Engineer: The target is a HigA2-like helix-turn-helix domain-containing protein from unclassified Elusimicrobiota.

Target sequence: MMFSPEEAQTIRNRRVKSPRPPRIQQDLLEARQLKDRLEKTPGLTKTALAAELGISRFELILRLNLLRLAPEIQAEIAAMPPSVSVRCQISKRALRNIAVISDSARQKIEFNRLLGSEG

Starting nanobody, numbered sequentially along the chain: QVQLVESVGGLVQPGDSLRLSCAASGPTFDDYNFAWFRQVPGKEREFVSHIRVMGLSAYADSVEGRFTISRDSAKRTVYLQMNTLAPEDTAAYYCAAVLRRKFRLRRPEAYASWGQGTLVTVSS

Computed backbone of the complex, before any changes:
């Protein structure tokens, strides 16, 4: 069965779409950069950095909290492959909730549960 | 495509330890998540443990704290260290593998490659 020119173009357009890293991978990279900025810039406070970014101090803290994830979890996030599927997005809210759990063993259980709910 | 071969299991006493290994042959060991499942005759395969590409592990509640999964890229081998074995751990143990893009790892249907299975018997 041959496709019409319009159908063929639609198929080609879908195939041209590039895979993208998971957004939580970018969120983790950002958190590391923000922490590095705070540590290496004398006198820079979280309040001042948040103002520079145009966000609340509270939102900055939520972003930085991703660094409280156990090193093993951070490694798995960093190793996640790019995907074209929007259905594979891992919830930032859920990940932030995991990051504030003080027990790293509990974090790992919850993170694996979060990944298990993704497809 | 990866091929999986489990080590010989064994007959042990309650409280004993046993270490299973699973040799993985084929390309790109580091691109796979691995798991152990077990099966008692007449029952469905039961999740035991999985280990993700960077080493993050998970366990079934029944084995948490007693079993440890690990992976060794240099040896292309996955291990299951089973401590404090009990008669209810008696089963055929299977190694399984799936490419790293698969995130839901607790169900047998997730896995594309399986070993032949190895019997572990814990006598009463």
């Amino acid at each position: 069965m041959m496709f019409s020119p319009e159908e063929a173009q639609t198929i080609r357009n879908r195939r041209v779409k590039s895979p993208r890293p998971p957004r939580i991978q970018q969120d983790l990279l950002e958190a590391r950069q923000l922490k590095d900025r705070l540590e290496k810039t004398p006198g820079l406070t979280k309040t001042a950095l948040a103002a520079e970014l145009g966000i609340s101090r509270f939102e900055l803290i939520l972003r930085l909290n991703l660094l409280r994830l156990a090193p093993e979890i951070q490694a798995e996030i960093a190793a996640m492959p790019p995907s074209v599927s929007v259905r594979c997005q891992i919830s930032k809210r859920a990940l932030r909730n995991i990051a504030v759990i003080s027990d790293s063993a509990r974090q790992k259980i919850e993170f694996n549960r979060l990944l298990g709910s993704e497809g | 495509q990866v091929q999986l071969v489990e080590s010989v299991g064994g007959l042990v006493q309650p409280g004993d330890s046993l270490r299973l290994s699973c040799a993985a042959s084929g390309p790109t060991f580091d691109d796979y998540n691995f798991a152990w499942f077990r099966q008692v005759p007449g029952k469905e395969r039961e999740f035991v443990s999985h280990i993700r590409v960077m080493g993050l592990s998970a366990y079934a509640d029944s084995v948490e704290g007693r079993f440890t999964i690990s992976r060794d890229s240099a040896k292309r081998t996955v291990y299951l260290q089973m401590n404090t074995l009990a008669p209810e751990d008696t089963a055929a143990y299977y190694c399984a593998a799936v490419l790293r893009r698969k995130f839901r790892l607790r169900r047998p249907e997730a896995y594309a490659s399986w070993g032949q299975g190895t019997l572990v018997t814990v006598s009463s």

Analyst: All structures and binding effects here are computed predictions, and experiments might show otherwise.

Engineer: The first step is R104→G in the binder's CDR3, removing an arginine that rests on target G116 and hydrogen-bonds to its backbone. Does the variant bind more tightly or more loosely than the starting design?

Analyst: More loosely, in the prediction, so the start remains the running best. No reliable bound arrangement emerges. The arginine may provide an anchor that nothing else in this version of the loop replaces.

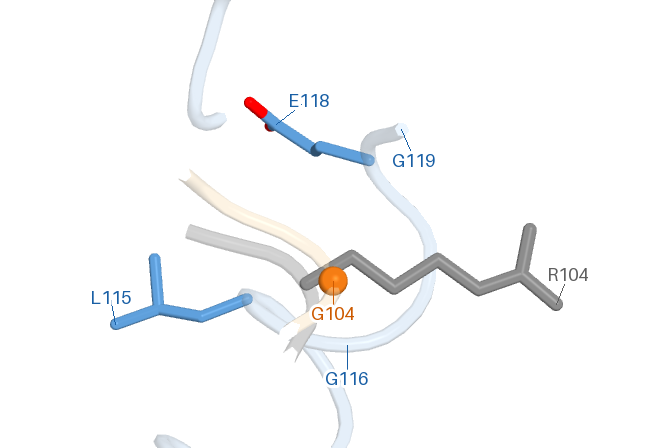
R104→G near target L115, G116 and E118, with the old side chain in gray, the new residue in orange and target residues in blue. Throughout, dashed lines are the polar contacts of just the one model drawn; the discussion ignores those that don't recur across predictions.

Engineer: Next is R52→N + S57→T + R101→L. In CDR2, R52 lies against target E76 and L115 and hydrogen-bonds to target N112, as does the backbone of binder S57. In CDR3, R101 grazes target P81. Say whether this raises binding.

Analyst: It doesn't; predicted binding falls sharply, and the set is dropped. The variant cannot be placed with confidence. Asparagine may be too short to keep the arginine's contacts, but any of the replacements could be responsible.

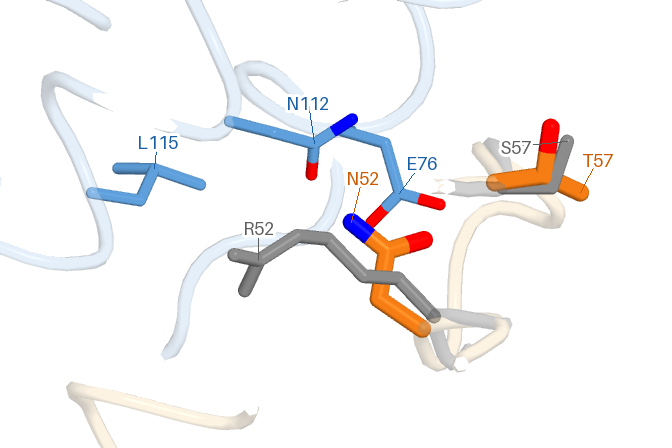
R52→N + S57→T laid onto the earlier pose, near target E76, N112 and L115.

Engineer: Binder A58, in CDR2, only brushes target N112. Is binding better after A58→Q, or not?

Analyst: Not better. It is predicted to be far worse, with no dependable pose, so alanine stays. That faint contact explains little, though glutamine may need more room than the target helix allows.

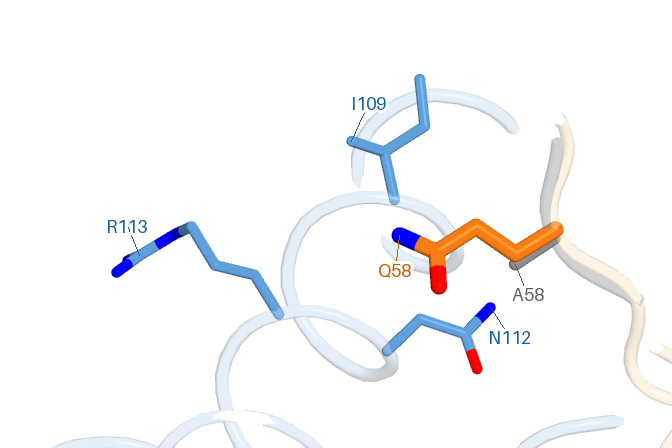
A58→Q beside target I109, N112 and R113.

Engineer: Take R52→G + G55→H + L56→I, all in CDR2. Binder R52 contacts target E76, N112 and L115. The backbones of binder G55 and L56 hydrogen-bond to target E76, and the leucine lies against target E76, K108 and F111. Would this help or hurt?

Analyst: Hurt, badly, according to the prediction, and the running best stands. The new contacts are uncertain. Replacing a flexible glycine and adding a branch near the backbone could distort the turn around target E76, but the effects can't be separated.

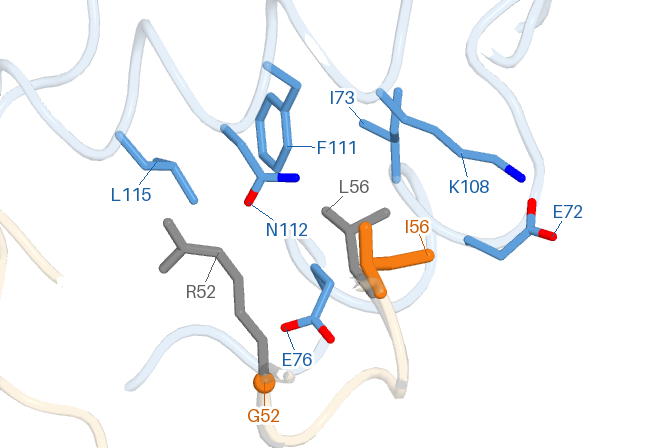
L56→I + R52→G laid onto the earlier pose, near target E76, K108, F111 and N112.

Engineer: In that turn, binder M54 touches target A75, E76 and A79, with a backbone hydrogen bond to E76. Is the M54→A variant worse at binding than the running best?

Analyst: No, it is predicted to be better, and becomes the running best. Alanine gives up target A79 but keeps the other contacts, including the hydrogen bond, while binder L56 gains contact with target N112. The backbone probably does the essential work here, and a small side chain may let it settle against the helix.

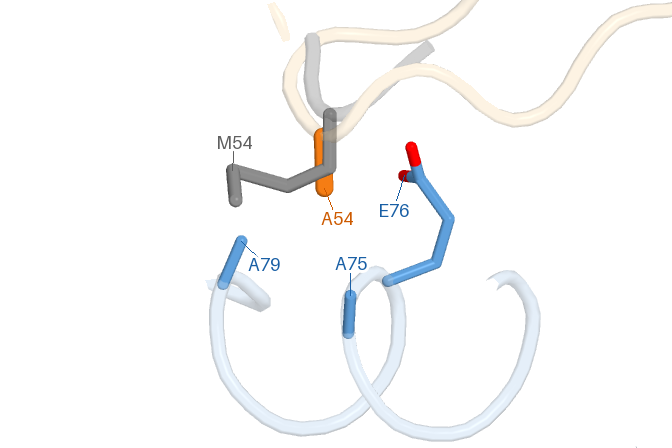
M54→A against target A75, E76 and A79.

Engineer: With that alanine carried forward, binder R104 still rests on target G116. Does R104→G now strengthen or weaken the complex?

Analyst: It greatly weakens the modelled complex and is not kept. Again no pose is trustworthy. The gain in CDR2 apparently can't make up for losing this CDR3 side chain.

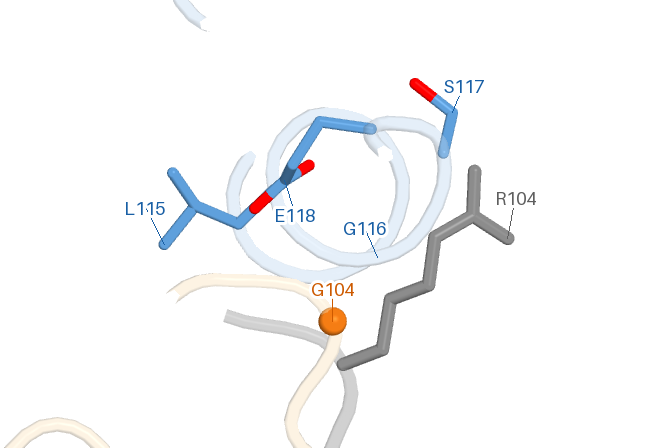
R104→G near target L115, G116, S117 and E118.

Engineer: Now V53→H + A58→N + F103→M. In CDR2, V53 skims target E76 and A79, and A58 sits against target N112. In CDR3, F103 lightly touches target C88, L115 and G116. Is binding tighter or looser than the running best?

Analyst: Much looser, as computed, so none is carried forward. With no clear pose, the cause is open. Asparagine at binder position 58 is one suspect, since the similar glutamine does harm there alone.

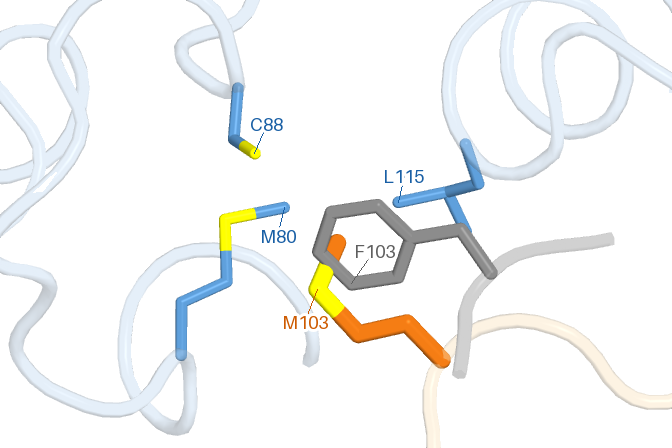
F103→M near target M80, C88 and L115.

Engineer: R52→M + L105→Y + R106→L changes the arginine that contacts target E76, N112 and L115, plus two CDR3 residues with no lasting target contact. Say whether it raises binding.

Analyst: It doesn't; expected binding drops steeply, and the running best is unchanged. The binder's placement is unresolved. Methionine cannot reproduce the arginine's hydrogen bond to target N112, although the other replacements might also disturb CDR3.

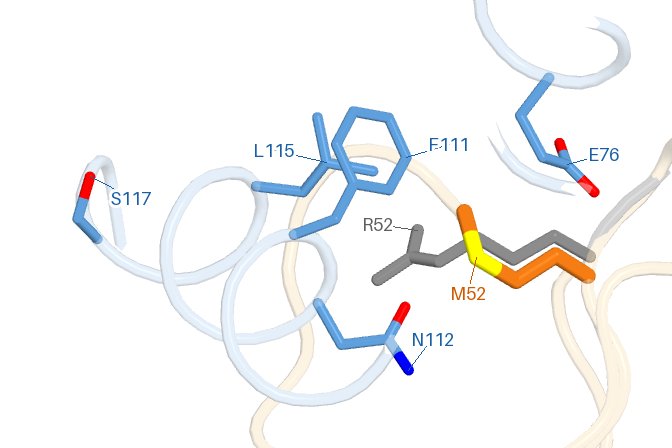
R52→M among target E76, F111, N112 and L115.

Engineer: Binder K102, in CDR3, makes no consistent contact with the target. Is binding better after K102→W, or not?

Analyst: Not better; it is predicted to be about unchanged, so lysine stays. Tryptophan does reach target P22, M80, P81, C88 and L115. Binder R100 gains target P81, binder F103 gains target C88, and binder R104 trades target G116 for a backbone hydrogen bond with target L115. Binder L56 loses target N112. An aromatic ring suits this largely nonpolar patch, but the rearrangements may cancel its benefit.

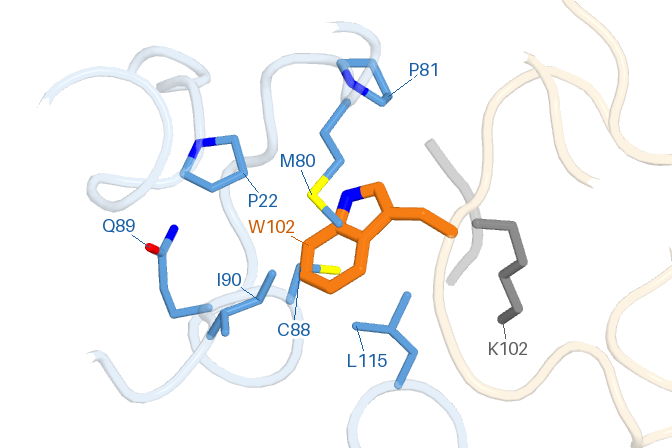
K102→W near target P22, M80, P81, C88 and L115, with the old binder laid onto the new pose.

Engineer: Consider T28→N + A54→E + A58→G. T28, in CDR1, has no regular target partner. Binder A54 touches target A75 and hydrogen-bonds through its backbone to target E76, and binder A58 meets target N112. Would this help or hurt the interaction?

Analyst: Hurt, by a wide predicted margin, and the set is discarded. No convincing pose appears. A glutamate beside target E76 could be repelled by the like charge, though this step doesn't isolate it.

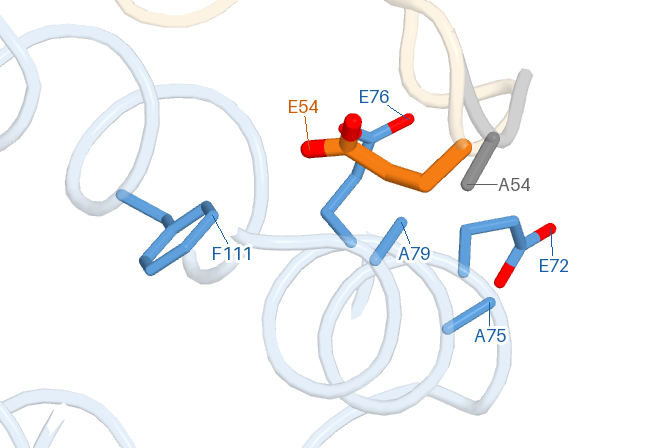
A54→E laid onto the earlier pose, near target E72, A75, E76 and A79.

Engineer: Then L56→Y + R101→V + F103→I. Binder L56 nestles among target E76, K108, F111 and N112. Binder R101 just reaches target P81, and binder F103 grazes target C88, L115 and G116. Is this variant worse at binding than the running best?

Analyst: Yes, far worse in the prediction, so it is set aside. Its contacts can't be assigned reliably. Tyrosine may be too large for the leucine's niche between the target helices, but the CDR3 replacements could contribute.

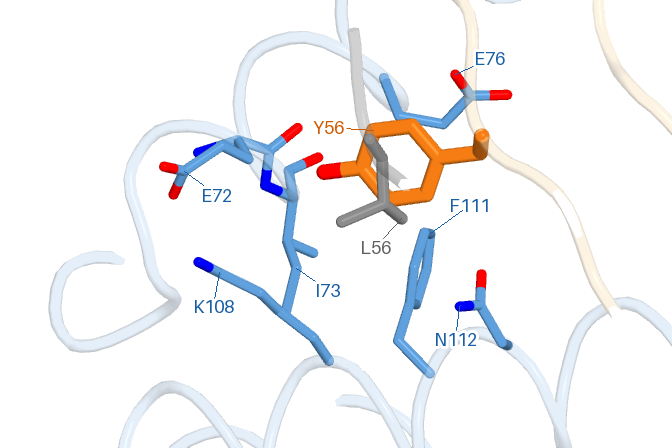
L56→Y among target E72, E76, K108, F111 and N112.

Engineer: R52→T alone replaces the arginine that lies on target E76 and L115 and hydrogen-bonds to target N112. Does it strengthen or weaken the complex?

Analyst: It weakens the predicted complex severely, leaving no credible pose, and arginine stays. Short, branched threonine probably can't span those contacts, and this design seems to have nothing to compensate.

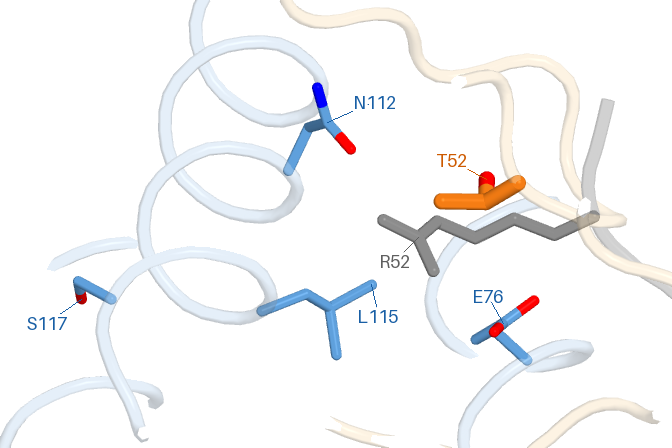
R52→T near target E76, N112, L115 and S117.

Engineer: Next is H50→F + R101→N + K102→W. H50, in CDR2, brushes target N112, binder R101 brushes target P81, and binder K102 has no stable contact. Does this bind more tightly or more loosely than the running best?

Analyst: More tightly, as modelled, and all three are carried forward. The pose shifts. Binder F50 presses on target N112, binder N101 has no steady partner, and binder W102 covers target P22, M80, P81, S83, C88 and L115. Binder R100 gains target P81, and binder F103 gains target C88 and I90, while binder L56 and R104 lose target N112 and G116, respectively. Since tryptophan alone is about neutral, one or both companions probably matter, perhaps by helping the nonpolar surfaces meet.

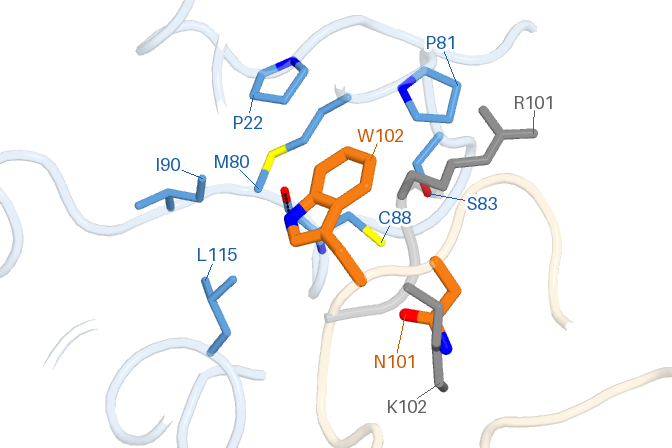
K102→W + R101→N near target M80, P81, S83 and C88, with the old binder laid onto the new pose.

Engineer: Now R52→G + R104→G + R107→V. Binder R52 still contacts target E76, N112 and L115, binder R104 pairs backbone to backbone with target L115, and R107, in CDR3, has no persistent contact. Say whether this raises binding.

Analyst: It doesn't; computed binding is much lower, and the running best holds. The bound arrangement is uncertain. Removing these arginines may cost contacts and attraction to nearby target glutamates without supplying a substitute.

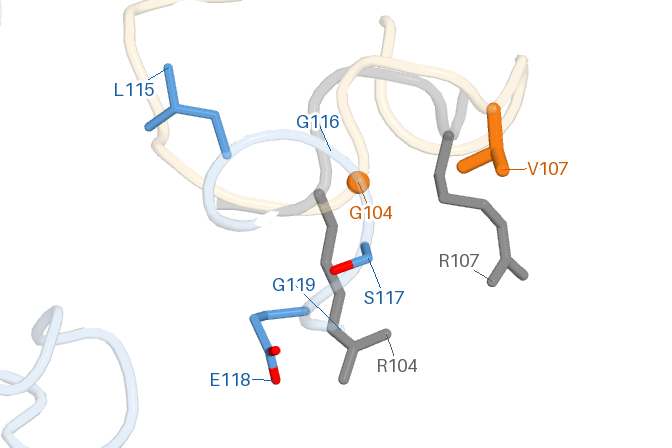
R104→G + R107→V beside target L115, G116, S117 and E118.

Engineer: R52→G + F103→R + R104→G makes the same two glycine replacements and changes binder F103, which now lies against target C88, I90, L115 and E118. Is binding better, or not?

Analyst: Better, yes, by prediction, and this becomes the running best. Binder R103 hydrogen-bonds to the backbones of target Q89, L114, S117 and E118 and to the S117 side chain, and touches target G119. Binder G104 pairs with the backbones of target L115 and S117, while binder G52 hardly reaches target E76. Binder F50, L56 and A58 gain target L115, E72 and N112, respectively.

Arginine suits exposed backbone carbonyls, and glycine may let the loop bend to deliver it. The contrast with the previous step suggests that the glycines depend on binder R103, on keeping binder R107, or on both.

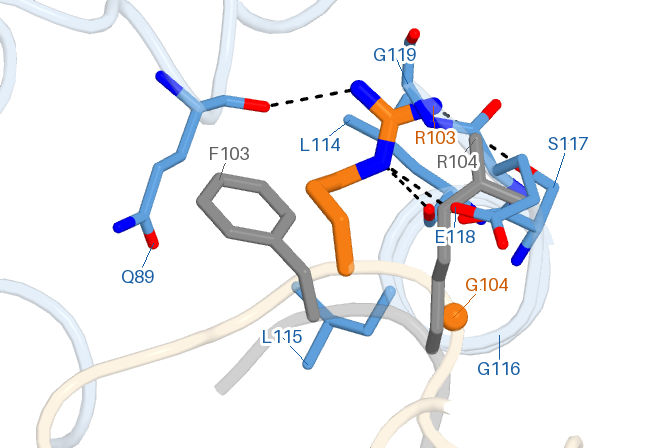
F103→R + R104→G among target Q89, L114, L115, S117 and E118.

Engineer: Binder G52 has only that glancing contact with target E76. Would G52→Y help or hurt?

Analyst: Hurt, heavily, in the prediction, so glycine stays. Tyrosine lies on target E76 and hydrogen-bonds to target N112 and S117, but the pose moves. Binder D31, F50 and R103 lose their packing against target P81, L115 and Q89, respectively. The ring seems to win local contacts at the expense of the wider fit.

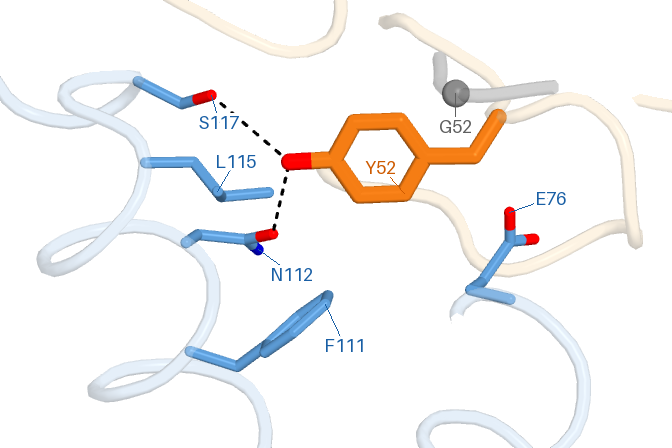
G52→Y near target E76, N112, L115 and S117.

Engineer: Take F50→H + R107→V + A110→V. Binder F50 touches target N112 and L115, binder R107 now forms a salt bridge with target E118, and A110, in CDR3, has no firm contact. Is this variant worse at binding than the running best?

Analyst: No, it is predicted to be roughly equivalent, and the running best stays. Binder H50 only grazes target N112 and binder V107 loses the salt bridge, while binder V110 meets target E118. Binder W102 trades target L115 for P22 and S83, binder R100 gains a backbone hydrogen bond to target S83, and binder R103 loses some contact with target Q89 and E118. Gains and losses plausibly balance.

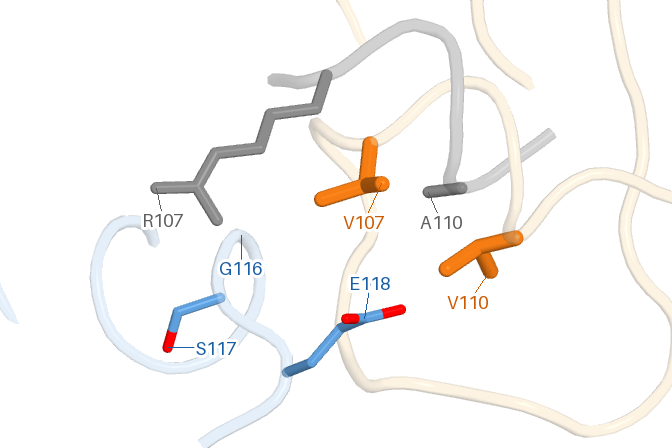
R107→V + A110→V beside target G116, S117 and E118.

Engineer: Which design is best overall?

Analyst: The one carrying H50→F + R52→G + M54→A + R101→N + K102→W + F103→R + R104→G. It is predicted to bind far better than the start, with a confidently modelled interface.

Its sequence: QVQLVESVGGLVQPGDSLRLSCAASGPTFDDYNFAWFRQVPGKEREFVSFIGVAGLSAYADSVEGRFTISRDSAKRTVYLQMNTLAPEDTAAYYCAAVLRNWRGLRRPEAYASWGQGTLVTVSS

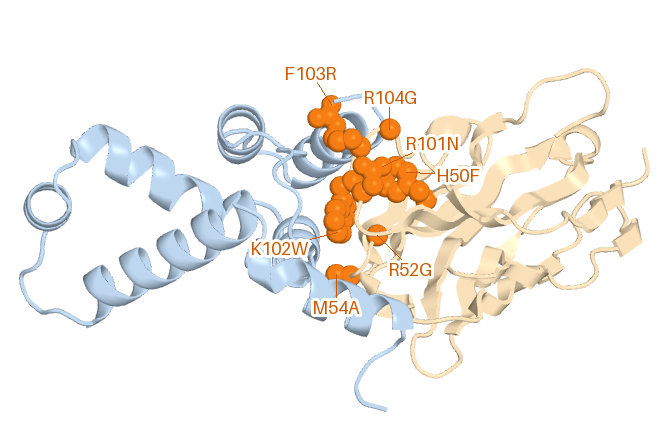
The whole final complex, with the target pale blue, the binder pale orange and side chains that differ from the start as orange spheres.

Engineer: What does this target want from a binder?

Analyst: The predictions favor a compact CDR2 whose backbone hydrogen-bonds to target E76 from positions 53 to 56, and to target N112 from position 57. They favor alanine at binder positions 54 and 58, and the best design fits leucine 56 between the target helices and phenylalanine 50 against target N112 and L115.

In CDR3, they favor a combination: tryptophan 102 on target M80, P81 and L115, arginine 103 bonding to exposed target backbone, and glycine 104 and leucine 105 pairing with the backbone of target L115. The salt bridge from binder R107 to target E118 appears replaceable when other contacts change with it.

They argue against a larger residue at binder position 58 and against threonine or tyrosine at 52. Less certainly, they discourage negative charge at 54 and extra bulk at 55 or 56. Avoid removing binder R52 or R104 without compensation: glycines there are favored only in the design that also has arginines at 103 and 107.